User: A tryptophan sits among the helices of this site on a DUF3014 domain-containing protein from Idiomarinaceae. What suits it and its neighbors?

The target: MQSENMLRKFVVFVDNMARGEVVREAAVINGPQSRFIVQQIDGQIYVDERSYSRYNDIVSWFYEMDTDILVSQYERFQPLFEEAFGEIKEPGMNFEERVLDAIAILLDTPEPRGLLALSDEEVMYTYADPELENLPAAQKQMLRIGPDNRALVKSKLREIRQRLQQ

The starting minibinder: DEEEFEKAKARIFFGLLFYLFILLFSGGDGSASLIKNIKSFVKEYKKLQKKVEKMKKKKSFSKSFKERLEYFEEMFEKLDRVLEKLEEEE

Folding the sequences together gives this model.
């Protein structure tokens, strides 16, 4: 029950990510704990790199995964993923295309240079650059993990994509 | 048998991937609920490992199966340390 339900949740997460959306579960995602840590330089508010370091260990764990083992396990059990995806979407829709679409969205995240400027004109901090603030939720979250962690996640995602497309 | 263990392992592993991506994309703070769910999958994996160790005395497993089992053991031990650190921050 638990592990089978989680397979469906993973499929839903990937499908939403392929559209640039992040699944929000009230018990998991809700909370103000992920507020920006900020610094000011000459009156301008910027993201402080301490906002990023809390992701270091989980990103490292993900980056250190063996890509061959990960992809071989996915391919071995692909019928289970396609079955779960068929329960959510029309039967016969291709889940692997959704995986590739999700990877493409994340890889397409911009790489802004330097410190990220924030605006405090709203209740919550927003990116001062509207091109960043208007990005899909999935890409804005890739910015939140910081440039170093983002590079590691992108590197692993490229490895996964390459293996899937053999 | 070996195939049933591989299926159980796959479901646990991809459930863990779901929660790890939620953790990455939720702003980095582990909630008690998220950590509890991840720990539940680690416990299920450890139960599976115990069953495999009992069966090693009775059956021969392929080299590739043994290598994957050892790899996942190491991966889950690292994850336990990450989860302990996240719990201390809450």
């Amino acid at each position: 029950m638990q592990s089978e339900n989680m397979l469906r949740k993973f499929v839903v997460f990937v499908d939403n990510m392929a559209r640039g959306e992040v699944v929000r579960e009230a018990a998991v995602i809700n909370g103000p704990q992920s507020r920006f840590i900020v610094q000011q330089i000459d009156g301008q508010i910027y993201v402080d790199e301490r906002s990023y370091s809390r992701y270091n260990d989980i990103v490292s764990w993900f980056y250190e995964m063996d890509t061959d083992i990960l992809v071989s396990q996915y391919e071995r059990f692909q019928p289970l993923f396609e079955e779960a995806f068929g329960e959510i979407k029309e039967p016969g829709m291709n889940f692997e295309e959704r995986v590739l679409d999700a990877i493409a969205i994340l890889l397409d995240t911009p790489e802004p240079r330097g410190l990220l400027a924030l605006s405090d004109e709203e209740v919550m901090y927003t990116y001062a650059d509207p091109e960043l603030e208007n990005l899909p939720a999935a890409q804005k979250q890739m910015l939140r993990i910081g440039p170093d962690n983002r590079a590691l996640v992108k590197s692993k995602l490229r490895e996964i994509r390459q293996r899937l497309q053999q | 048998d070996e195939e049933e263990f591989e299926k159980a392992k796959a479901r646990i592993f991809f459930g863990l991937l779901f929660y790890l991506f939620i953790l990455l994309f939720s702003g980095g703070d582990g909630s008690a609920s998220l950590i509890k769910n991840i720990k539940s999958f680690v416990k299920e994996y450890k139960k599976l490992q115990k069953k495999v160790e009992k069966m090693k005395k009775k059956k021969s497993f392929s080299k590739s199966f043994k290598e994957r089992l050892e790899y996942f053991e190491e991966m889950f031990e690292k994850l336990d340390r990450v989860l302990e650190k996240l719990e201390e921050e809450e």

Model: That tryptophan, W61, meets binder helices 1 and 3. Helix 1 also lays nonpolar side chains against target F10, F13 and F77. Every structure and effect here is predicted, with no binding measurements behind it.

User: With that design as the reference, would E6->D hurt binding?

Model: No, likely no real effect. The shorter acid in helix 1 still rests against target F77 and forms a salt bridge with R76, without apparent benefit.

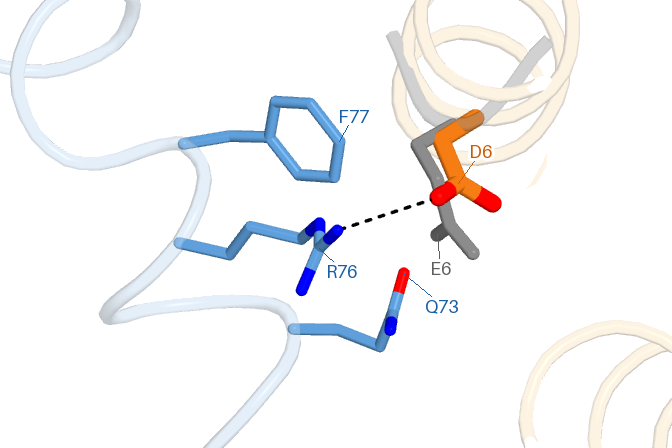
E6->D beside target R76 and F77, with the old side chain gray, the new one orange and target residues blue. Only one of the repeated predictions is pictured each time, with dashes for its possible hydrogen bonds; some don't hold up in repeat predictions, and the text doesn't count them.

User: Is the binder improved by F13->M?

Model: It appears not; predicted binding holds steady. This helix 1 residue keeps target L70 and trades M65 for Q73, suggesting a flexible nonpolar chain can replace the ring.

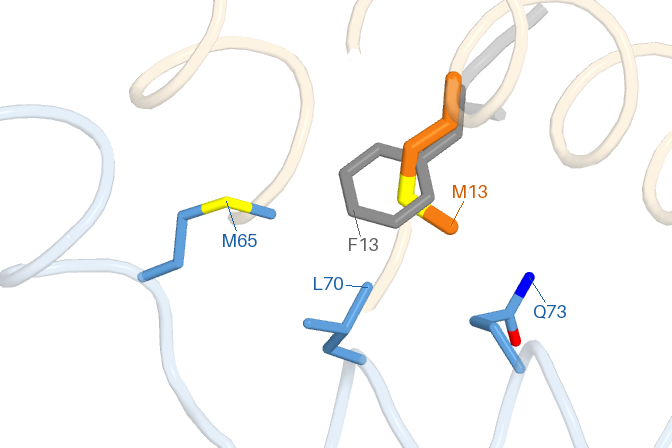
F13->M with target M65, L70 and Q73.

User: Say whether G27->A/D29->S hurts or helps.

Model: Neither, by prediction. In the loop after helix 1, A27 gains a backbone hydrogen bond to target R144, while S29 gives up the salt bridge to R54. These may offset each other, or both may matter little.

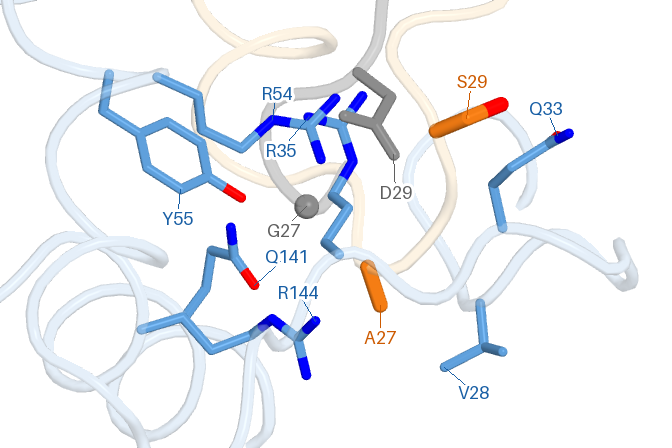
G27->A/D29->S with target R35, R54 and R144.

User: Against the reference, does K78->I improve binding?

Model: No, modelled binding is on a par. The helix 3 lysine only grazes target W61, whereas isoleucine sits against it. Binder M75 loses its backbone hydrogen bond to W61, possibly cancelling any benefit.

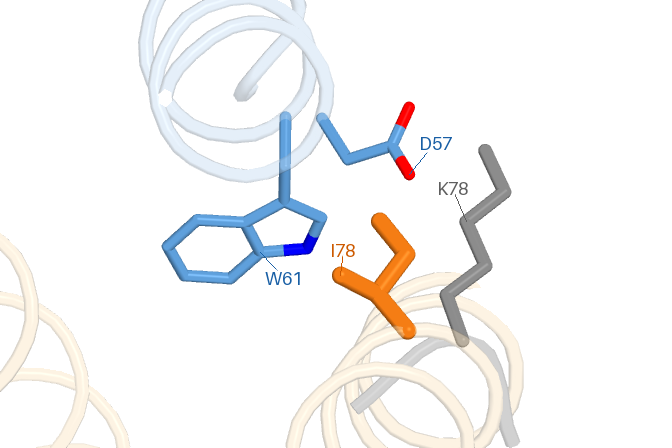
K78->I near target D57 and W61, with the old binder laid onto the new pose.

User: Gain, loss or no change from L34->A?

Model: No change is expected. Shortening this helix 2 side chain removes its contact with target V28, which seems dispensable, though binder F18 and I22 pick up contacts nearby.

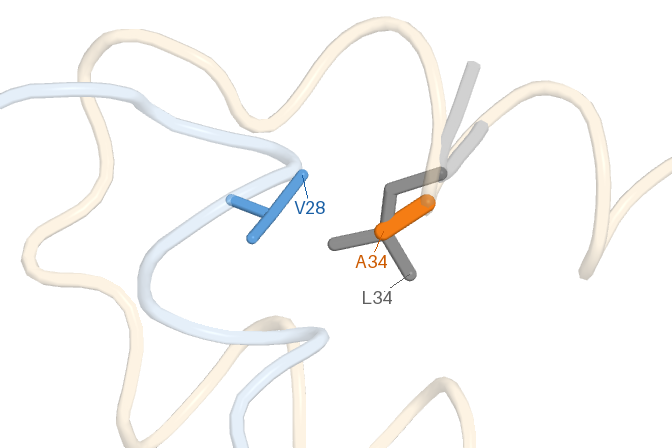
L34->A beside target V28.

User: What does Y19->N/I22->L do to binding?

Model: It strengthens predicted binding, and this variant becomes the reference. In helix 1, N19 largely withdraws from target M6, which the tyrosine leaned on, and L22 keeps target F13 but leaves V28. These thinner contacts don't explain the gain, and neither swap can be credited alone.

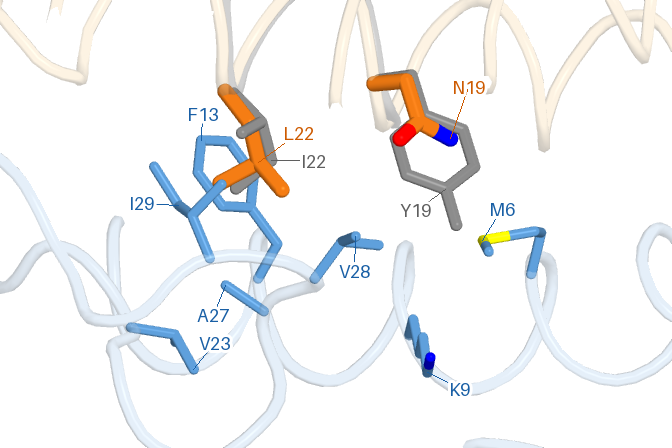
Y19->N/I22->L with target M6, F13 and V28.

User: Would L16->F hurt binding?

Model: Yes, it's predicted to hurt. The helix 1 leucine scarcely reaches target W61. Phenylalanine presses against it, but binder K7 loses target F77 and binder L23 loses I58. The bulkier ring may nudge the helix out of place.

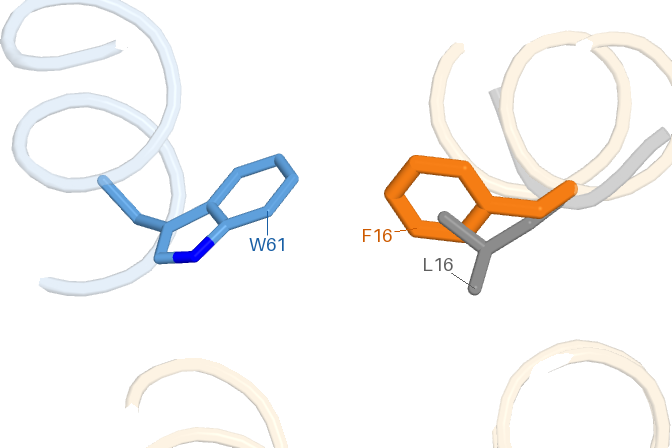
L16->F beside target W61.

User: Is the binder improved by E44->Q/L79->E?

Model: It appears not; computed binding worsens sharply. Position 44, in helix 2, only brushes the target's N-terminus either way. Position 79, in helix 3, still meets target W61, now with a carboxylate. Partly burying that charge is a plausible cause, though the swaps aren't separated.

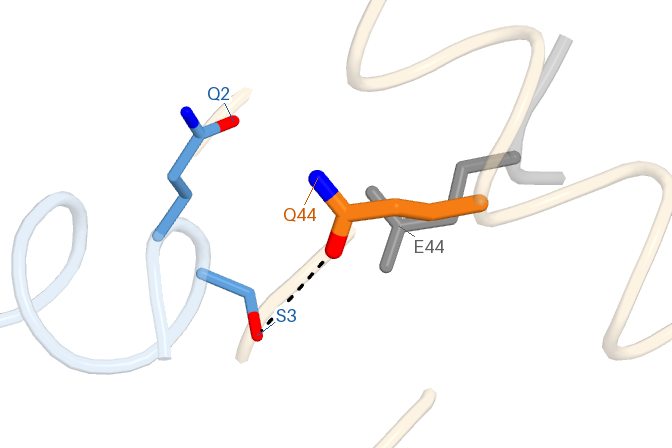
E44->Q near target Q2 and S3.

User: Say whether V82->A hurts or helps.

Model: Neither, in the prediction. This helix 3 position keeps target D57 and lets go of I58, so valine's extra bulk seems unnecessary.

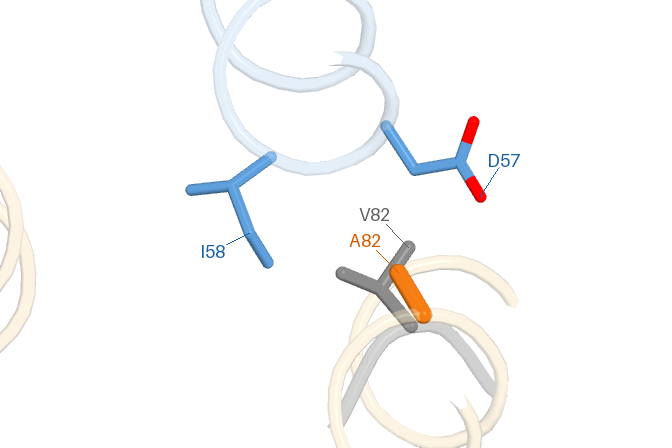
V82->A with target D57 and I58.

User: Compared with the reference, does A10->R/L17->E improve binding?

Model: No, predicted binding falls steeply, and the variant can't be placed reliably on the target, so its contacts are unknown. In the reference's helix 1, A10 nestles against target F77, and L17 lightly touches F10, M65 and L70. Charges probably suit these greasy surroundings poorly, but either swap could be responsible.

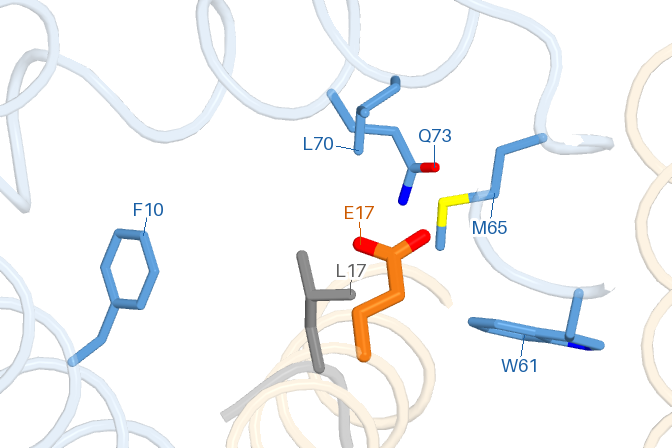
L17->E with target F10, M65 and L70.

User: Gain, loss or no change from L24->I?

Model: A predicted gain, making this the reference. Late in helix 1, leucine only skims target Y55, V59 and I145. Isoleucine settles against I58 and makes a backbone hydrogen bond to Q141, while binder S26 gains one to target R24. Branching closer to the backbone may seat this end better.

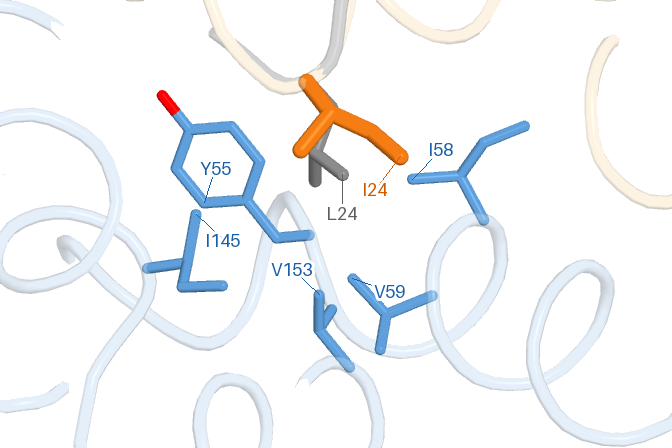
L24->I with target Y55, I58, V59 and I145.

User: What does L20->V do to binding?

Model: It strengthens modelled binding, so the reference moves to this variant. The smaller residue keeps target I58 and W61. Further along helix 1, K7 and R11 reach target L80, and F14 meets L70. Less bulk may let the whole helix lie closer.

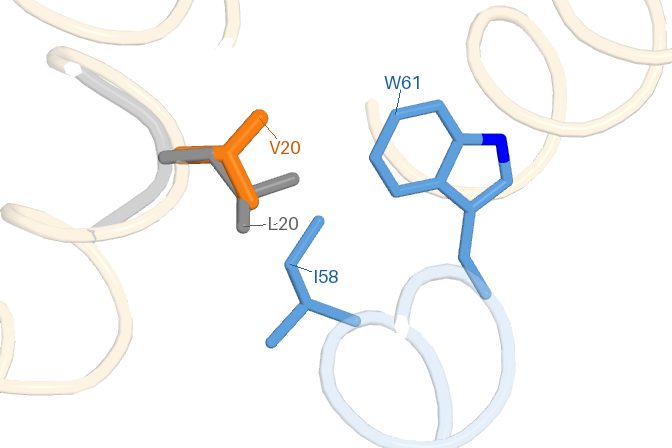
L20->V with target I58 and W61.

User: Would I12->Y hurt binding?

Model: Yes, it's expected to hurt. This helix 1 isoleucine hardly meets target S3, while tyrosine lies against it. New salt bridges appear elsewhere, but binder K7 loses target L80 and binder S26 loses its bond to R24. The large ring may shift the fit.

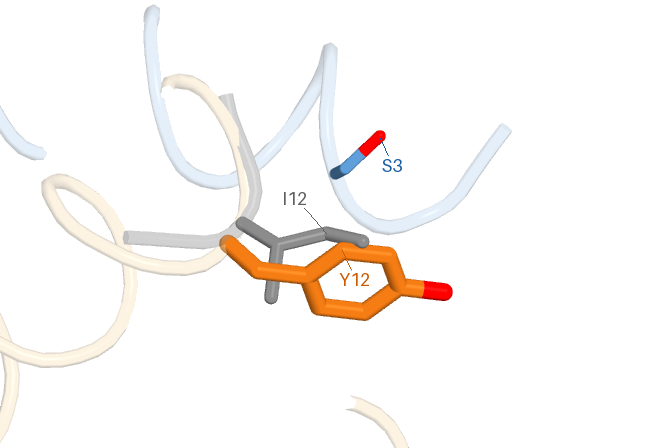
I12->Y beside target S3.

User: Is the binder improved by K7->L/I12->Y?

Model: It appears not; predicted binding drops heavily. Y12 again meets target S3. In the same helix, lysine spans target F77 and L80, whereas leucine reaches only F77. The drop exceeds that for I12->Y alone, suggesting K7->L adds harm in this pairing, perhaps through shorter reach or lost charge.

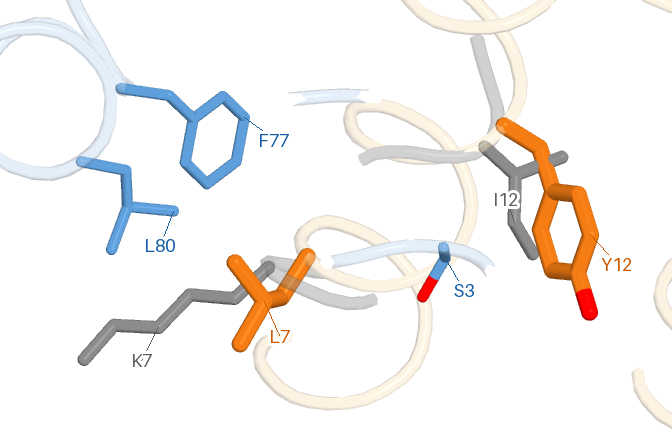
K7->L/I12->Y with target S3, F77 and L80.

User: Say whether L23->Y hurts or helps.

Model: Neither, as modelled. Late in helix 1, tyrosine keeps target I58 and adds Y55, while binder K7 and R11 slip off target L80. There seems to be room for a ring, without net reward.

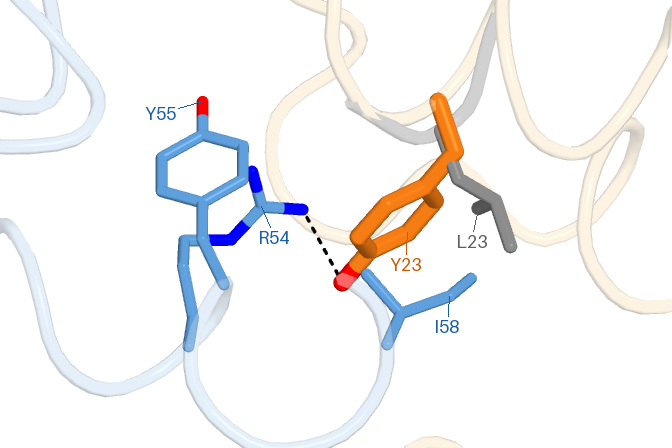
L23->Y with target Y55 and I58.

User: Relative to the reference, does A10->P/L22->E improve binding?

Model: No, computed binding declines greatly. P10 still touches target F77, but proline lacks the backbone NH a helix needs, and nearby binder E3, E6 and K7 lose contacts with target R76 or F77. E22 largely abandons target F13, which leucine covered. Helix distortion, lost nonpolar packing or both could be responsible.

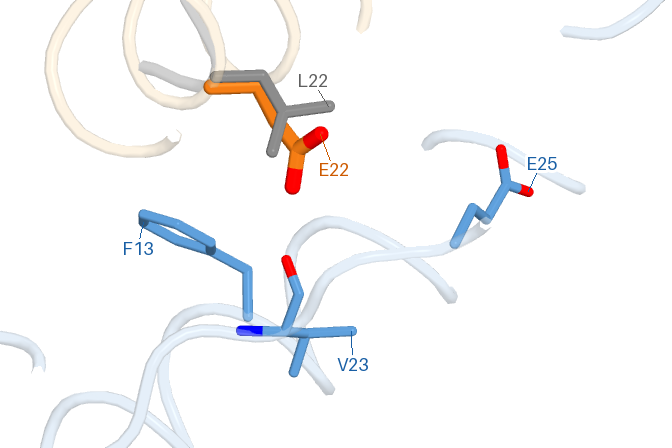
L22->E with target F13, V23 and E25.

User: Which design is best overall?

Model: The one carrying Y19->N/L20->V/I22->L/L24->I. It is predicted to bind far better than the start, with a confidently modelled interface.

Its sequence: DEEEFEKAKARIFFGLLFNVFLLIFSGGDGSASLIKNIKSFVKEYKKLQKKVEKMKKKKSFSKSFKERLEYFEEMFEKLDRVLEKLEEEE

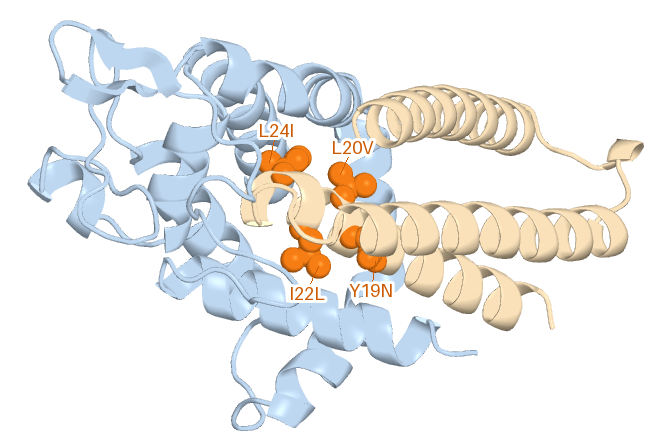
The final complex, target pale blue and binder pale orange, with side chains that differ from the start as orange spheres.

User: So what does this target want from a binder?

Model: The predictions favor a nonpolar face along helix 1. Binder F14, F18, F21 and F25 cover a surface that includes target F10, F13, F62 and M142, though none of the four is varied here. Shape matters near target I58 and W61, where valine at binder position 20 and isoleucine at 24 each beat leucine. The best design also keeps a small A10 and a long K7 against target F77, L22 against target F13, and L17, M75 and L79 around W61. At the edges, binder E3 and K85 pair with target R76 and D57.

Binder positions 6, 13, 23, 34, 78 and 82 tolerate the swaps tried. The predictions disfavor aromatic rings at 12 and 16 and, less certainly because those swaps come in pairs, leucine at 7, proline at 10 and charges at 10, 17, 22 and 79.